The starting design was an antibody Fv directed at a DUF2007 domain-containing protein from Actinomycetota.

Target sequence: MVVRIAIWSLFDSKTTRDELRESLADLDAPSAWLWNEGNERFGAVSFGGNQPEAFERARELIGRDPDAYEEFDAL

Starting design: VH: EVKLVESGGGLVQPGGSRKLSCAASGFNFGFYGMAWVRQAPGKGPEWVAFISSKGNKTYYADTVTGRFTISRENAKNTLYLEMSSLRSEDTAMYYCARGYLPLSPGSPLEYWGQGTSVTVSS VL: DVVMTQTPLSLPVSLGDQASISCRSSQSLLDSDGRNYLHWYLQKPGQSPKLLIYKASYRDSGVPDRFSGSGSGTDFTLKISRVEAEDLGVYFCSQSLEPPATFGGGTKLEIK

This is the structural model for those sequences.
């Protein structure tokens, strides 16, 4: 199983956590959303072989590629 | 480029009805919450209504609750505002805008249409 | 609702002058993330409002650096270091921290 993690900084972004949460709430792909209040970061974790629509939607809403992106094989 | 184009305004008598439309292009319409904002002559803007990206959540200003209905057709990239029981204080330029103002904290309104004028007069 | 109060209502200037516009909110606009959810818009004659400054001090894309925003909590200022003809119009502040979102009544920047 491939696990994908994407992280965005929202420090100077127009986009807010609640806007992302609202827009992404209707997706049924197996994903988790991560928020770090102290560091103003938004994260997406995708489980499985398919890259979820959620990454593409987050990229558009935030207006840029992730600051960090990694793929892992799950043990 | 993001474009928002309102239509459907005009002169209407008190107690009348009007349906406004906003045609959206240049972005993935269904990804974004949408708002109606109005501006009476010589006044600051006033937020009127909001609809979530999916269309399953709606919010209204107290001044219009029960009289106005916001809706969207994502397949047609179109936002609507149905207005009923219109009053003279509803006279304003009505703007379609992209943004999430009722959420806390909300994003700013980056994109506004050109507006459509509604005049409520006997 | 959060009341947004702008001063002055009208600001006559000569081209090349510095201009300063004040916005005061009835509640703090500083969120727990350390940012102020206060925005500035310019409405030129015959146009819809356009975003200038978001989160008190960040310029929107394409906004000249002669525009600057400052302030925190309840008191905010928009400064224009050298007014140009294209800067004339009505400036609005707006808050997006406490629903419902609200706008100031505007400040008209006009030539003396």

None of these binders was made or tested; all structures and outcomes were computed. Numbering runs sequentially along each chain.

The Fv sat on a largely acidic surface. Heavy Asn28, Phe31 and Tyr32 gathered around the target's helical Glu60, while CDR-H2 and CDR-H3 met the helix bearing Glu19 and Glu22. The light chain covered the target loop from Leu10 to Lys14 and reached Glu40 on a strand. Target Lys14 formed salt bridges with heavy Glu110 and light Asp60.

## Candidate 1

According to the prediction, heavy Y32N/Y100K bound far worse than the parent sequence. Heavy Tyr32 had rested against target Glu60 and Leu61, and heavy Tyr100 against Glu19. The variant could not be placed reliably. Losing aromatic surface may have outweighed any attraction between lysine and the acidic helix.

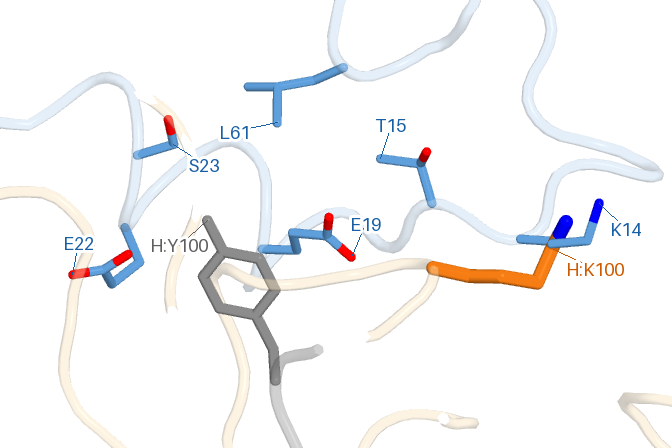
Heavy Y100K overlaid on the parent pose, with the old side chain gray, the new one orange and target residues, including Glu19, blue. Each close-up shows one of several predicted models, with close polar atoms joined by dashes; the text follows the consensus of the predictions, so the two can differ.

## Candidate 2

Light R35H came out as a worse predicted binder. Arginine had formed a salt bridge with target Glu40 and hydrogen bonds to the backbone of Leu10 and Phe11. Histidine touched and hydrogen-bonded only Glu40, probably because it is shorter and mostly uncharged.

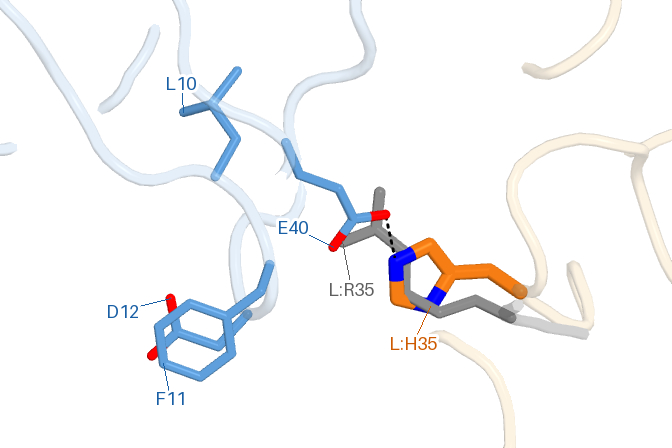
Light R35H beside target Leu10, Phe11 and Glu40.

## Candidate 3

Modelled affinity fell sharply following heavy S53M/light Y58D. Heavy Ser53 had hydrogen-bonded to target Glu22, and light Tyr58 had lain against Asp12. No dependable pose emerged. Methionine lacks serine's hydroxyl and aspartate could repel target Asp12, so either edit might have been responsible.

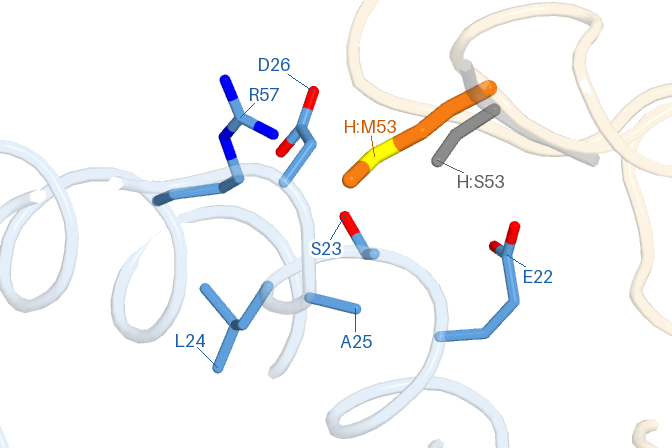
Heavy S53M overlaid on the parent pose near target Glu22 and Ser23.

## Candidate 4

Heavy Y100I/L103I was predicted to bind far worse than the parent sequence. Both original residues had touched target Glu19, with heavy Leu103 also reaching Asp18 and Glu22. The variant's placement was uncertain. Isoleucine branches close to the backbone and may have fitted this helix poorly at either position.

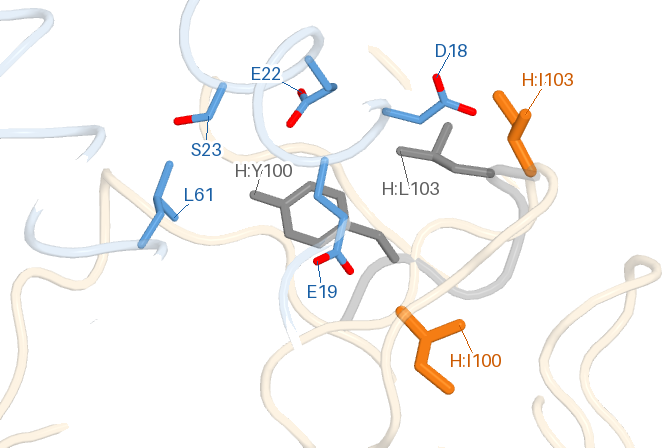
Heavy Y100I/L103I with target Asp18, Glu19 and Glu22.

## Candidate 5

Light K55L registered as a much worse binder in the computation. Lysine had donated a hydrogen bond to the backbone of target Ser13, which a leucine side chain cannot do. That loss was a plausible cause, though there was no trustworthy pose to examine.

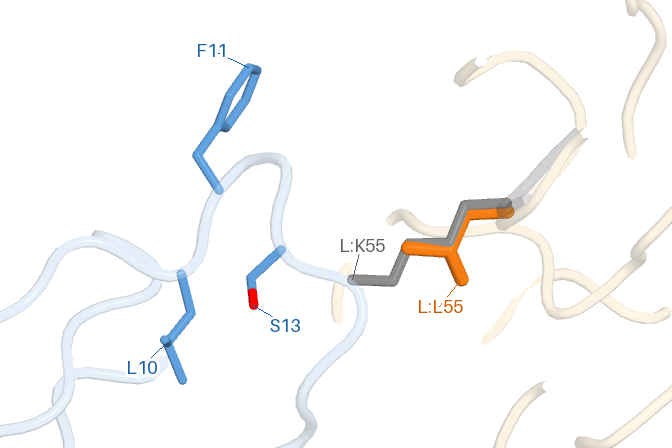
Light K55L overlaid on the parent pose near target Leu10, Phe11 and Ser13.

## Candidate 6

Following light R35Y, predicted affinity dropped steeply. The model did not settle on a binding arrangement. Like histidine, tyrosine lacks arginine's flexible, positively charged arm, which seemed suited to spanning target Glu40 and the neighbouring loop.

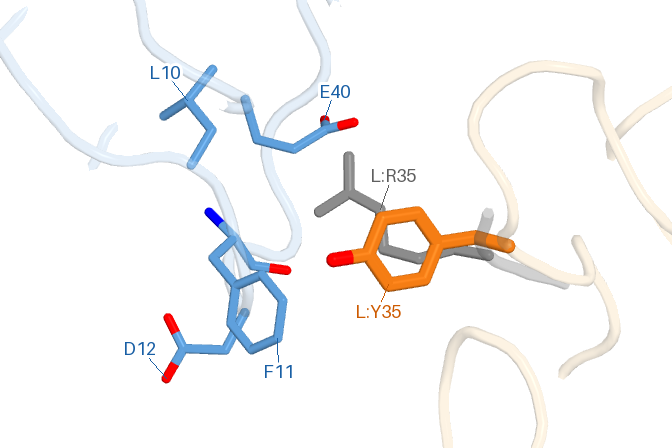
Light R35Y overlaid on the parent pose near target Phe11 and Glu40.

## Candidate 7

In the prediction, heavy Y32F/light D33N bound better, and it became the parent sequence. Heavy Phe32 preserved the packing against target Glu60 and Leu61. Light Asp33 had held a negative charge near target Glu40, whereas asparagine hydrogen-bonded to Glu37 and Glu40. Relief of repulsion was a likely contributor, although neither edit was tried alone.

Elsewhere, light Lys55 gained a bond to the target's Leu10 backbone, light Asp31 came near the like-charged Glu40, and heavy Pro105 lost its backbone bond to Thr16.

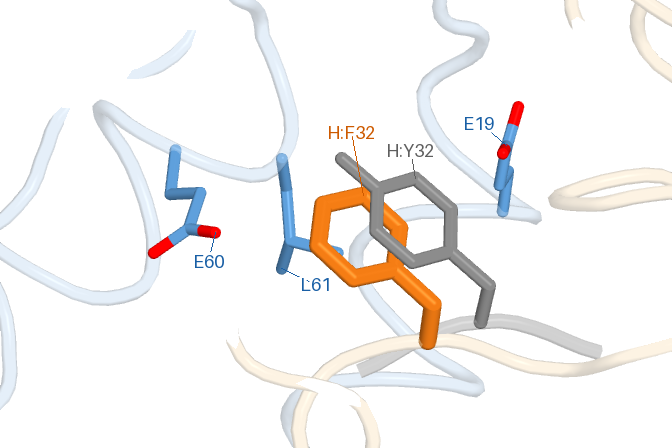
Heavy Y32F with target Glu60 and Leu61.

## Candidate 8

Heavy N28T/light Y58F emerged as a better predicted binder, and both edits were carried forward. Heavy Thr28 kept the hydrogen bonds to target Glu60 with less packing. Light Phe58 lay against target Phe11 as well as Asp12, and light Lys55 added a bond to the Phe11 backbone. A closer fit on this loop may have helped, but the edits' shares were unresolved.

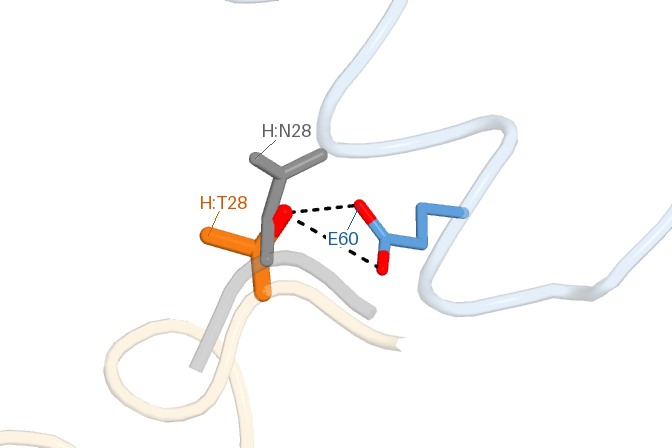
Heavy N28T beside target Glu60.

## Candidate 9

Computed affinity decreased greatly after heavy F31Y/P108L. Heavy Tyr31 retained phenylalanine's contacts with target Ser23, Arg57 and Glu60. Heavy Pro108 had pressed against target Lys14, whereas leucine found no stable partner. Packing also lapsed between heavy Ser52 and target Glu22, and between light Tyr54 and target Ser13, suggesting a wider disturbance.

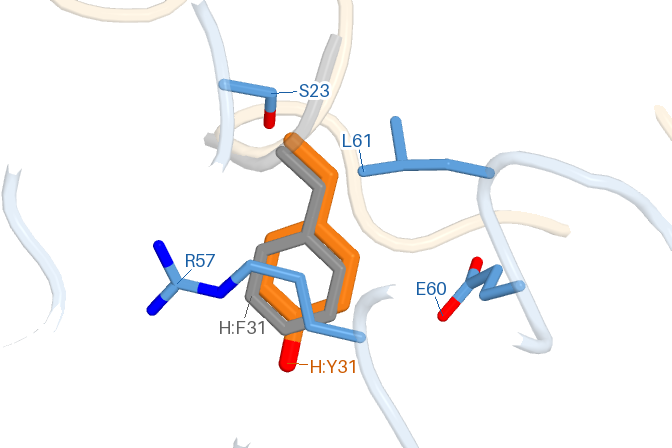
Heavy F31Y with target Ser23, Arg57 and Glu60.

## Candidate 10

Heavy F31N/F32Y was expected to bind far worse than the parent sequence. The phenylalanines had covered target Arg57, Glu60 and Leu61, and the variant had no reliable placement. Since the starting design had accommodated heavy Tyr32, removing the ring at position 31 was the likelier cause.

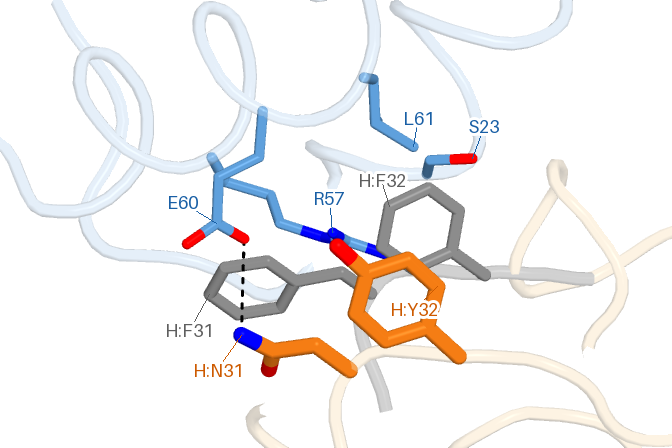
Heavy F31N/F32Y beside target Arg57, Glu60 and Leu61.

## Candidate 11

The computation marked heavy P108Y/E110W as a worse binder. Both rings touched target Lys14, as the original residues had, but the salt bridge from heavy Glu110 disappeared, along with light Tyr54's packing against target Ser13. Aromatic bulk apparently did not make up for charge pairing.

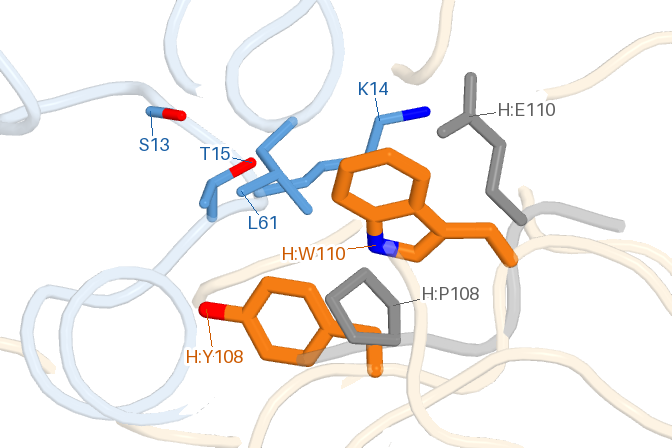
Heavy P108Y/E110W with target Ser13 and Lys14.

## Candidate 12

Predicted affinity was roughly maintained following light F58S, and the parent sequence stayed unchanged. Phenylalanine had rested on target Phe11 and Asp12, while serine only grazed Asp12. The ring's packing therefore seemed dispensable, which weakened it as an explanation for candidate 8.

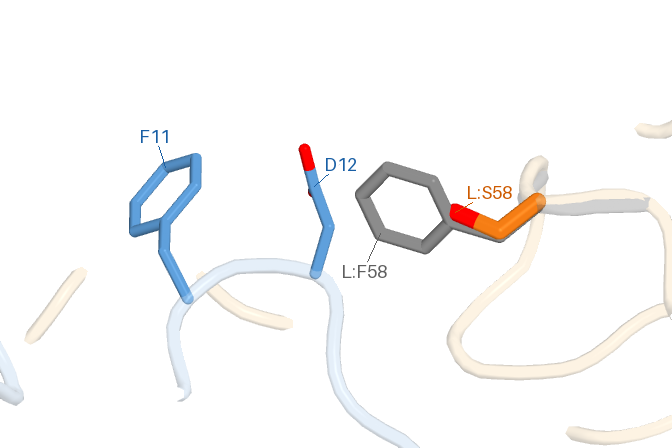
Light F58S beside target Phe11 and Asp12.

## Candidate 13

According to the model, heavy Y100I/light R35K bound worse. Isoleucine still touched target Glu19, and lysine kept arginine's Phe11 contact and Glu40 salt bridge. However, light Lys55 lost its bonds to the backbone of target Leu10 and Phe11, while heavy Pro105 re-engaged Thr16. The edited residues' own contacts did not explain the decline.

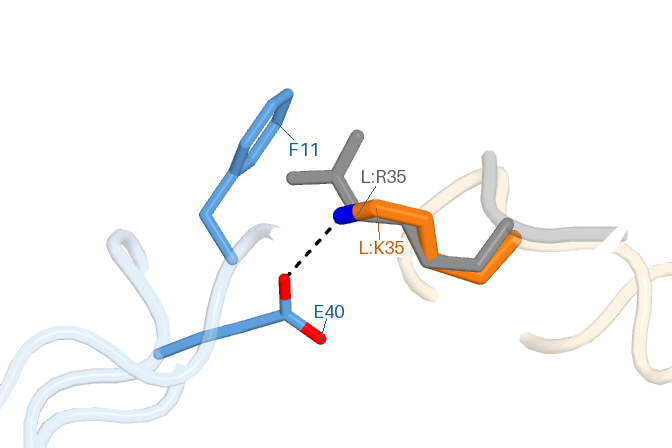
Light R35K with target Phe11 and Glu40.

## Candidate 14

Heavy S107I was rated a worse binder in the prediction. Serine had only brushed the target, whereas isoleucine packed against Lys14, Thr15 and Glu19. Meanwhile heavy Ser52 and Ser53 let go of target Glu22, which gained a salt bridge to heavy Lys57. The added bulk may have shifted how CDR-H2 met the helix.

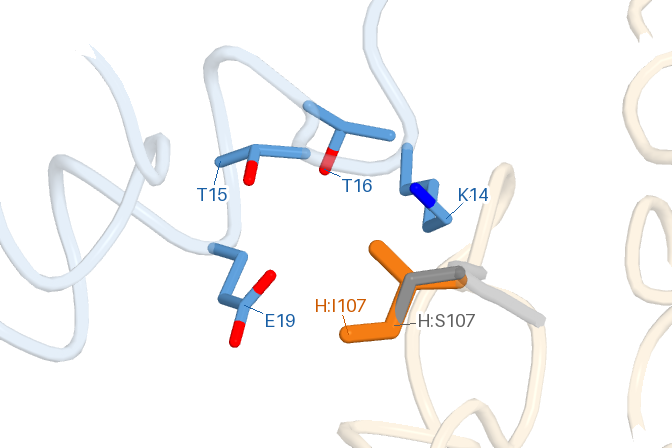
Heavy S107I beside target Lys14, Thr15 and Glu19.

## Candidate 15

Modelled affinity increased with heavy F31Y, and the edit joined the parent sequence. Tyrosine kept the backbone hydrogen bond to target Ser23 and the packing against Arg57 and Glu60, so local contacts did not explain the gain. Elsewhere, light Arg35 added packing against target Glu40. The result implicated heavy P108L, alone or in combination, in candidate 9's decline.

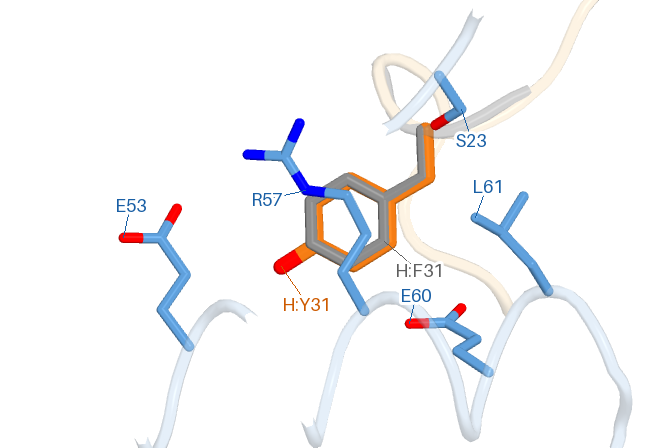
Heavy F31Y with target Ser23, Glu53, Arg57 and Glu60.

## Candidate 16

Heavy Y31D/S104H was predicted to bind far worse. Heavy Asp31 gained a salt bridge to target Arg57 but exchanged the ring's packing against Glu60 for a close approach of like charges. Heavy position 104 merely skimmed target Asp18 before and after, making aspartate the more probable cause.

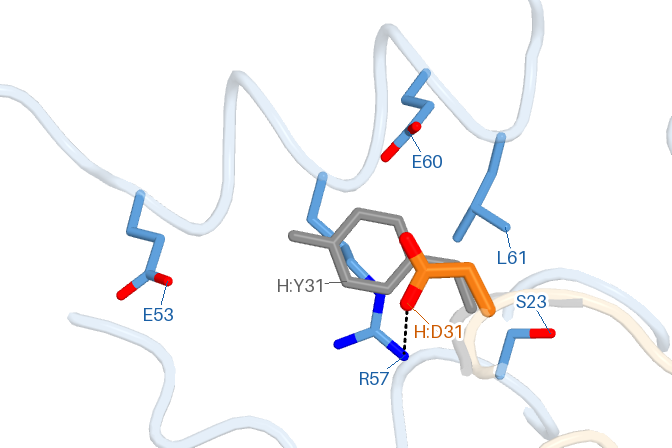
Heavy Y31D beside target Arg57 and Glu60.

## Candidate 17

Heavy T28Y came out as a worse predicted binder. Tyrosine lay against target Glu60 without threonine's hydrogen bonds, and heavy Lys54 lost its salt bridge to target Asp26. A small polar side chain seemed better suited to engaging Glu60.

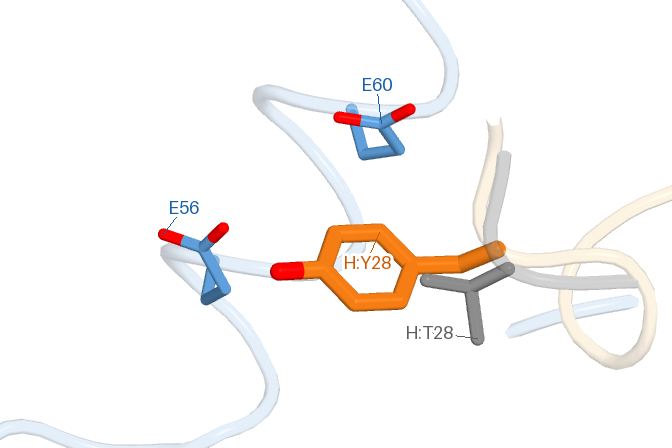
Heavy T28Y with target Glu56 and Glu60.

## The resulting design

Candidate 15 was the best overall, carrying heavy N28T/F31Y/Y32F and light D33N/Y58F. It was predicted to bind far better than the starting design, with a confidently modelled interface.

Final sequence: VH: EVKLVESGGGLVQPGGSRKLSCAASGFTFGYFGMAWVRQAPGKGPEWVAFISSKGNKTYYADTVTGRFTISRENAKNTLYLEMSSLRSEDTAMYYCARGYLPLSPGSPLEYWGQGTSVTVSS VL: DVVMTQTPLSLPVSLGDQASISCRSSQSLLDSNGRNYLHWYLQKPGQSPKLLIYKASFRDSGVPDRFSGSGSGTDFTLKISRVEAEDLGVYFCSQSLEPPATFGGGTKLEIK

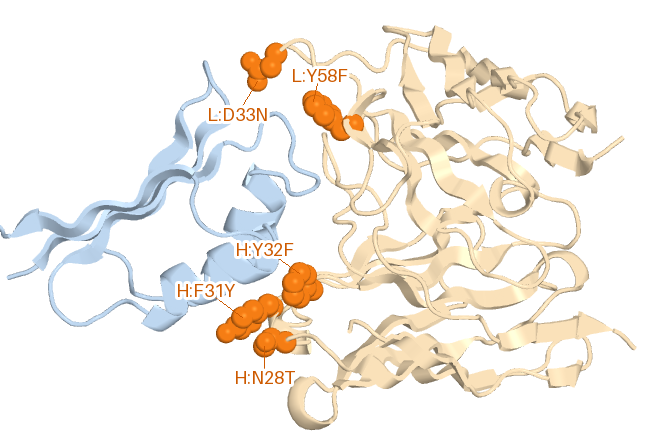
The final complex, with the target pale blue, the binder pale orange and side chains changed from the start as orange spheres.

Around target Glu60, the predictions favored a small hydrogen-bonding residue at heavy 28 and aromatic rings at heavy 31 and 32, with tyrosine preferred at 31. Along the other helix, heavy Ser52 and Ser53 held target Glu22, and heavy Lys54 paired with nearby Asp26. Target Lys14 was enclosed by heavy Pro108, light Tyr54 and the acids heavy Glu110 and light Asp60. Near target Glu40, the favored residues were a neutral amide at light 33 and arginine at light 35, with light Lys55 bonding to the target loop's backbone. Light 58 tolerated a much smaller side chain.

Replacements of heavy Tyr100, Leu103, Pro108 and Glu110 fared poorly, though all were tried only in paired edits. The predictions argued against acids close to target Glu40 or Glu60, rings at light 35 or heavy 28, and hydrophobic replacements at light 55 or heavy 107.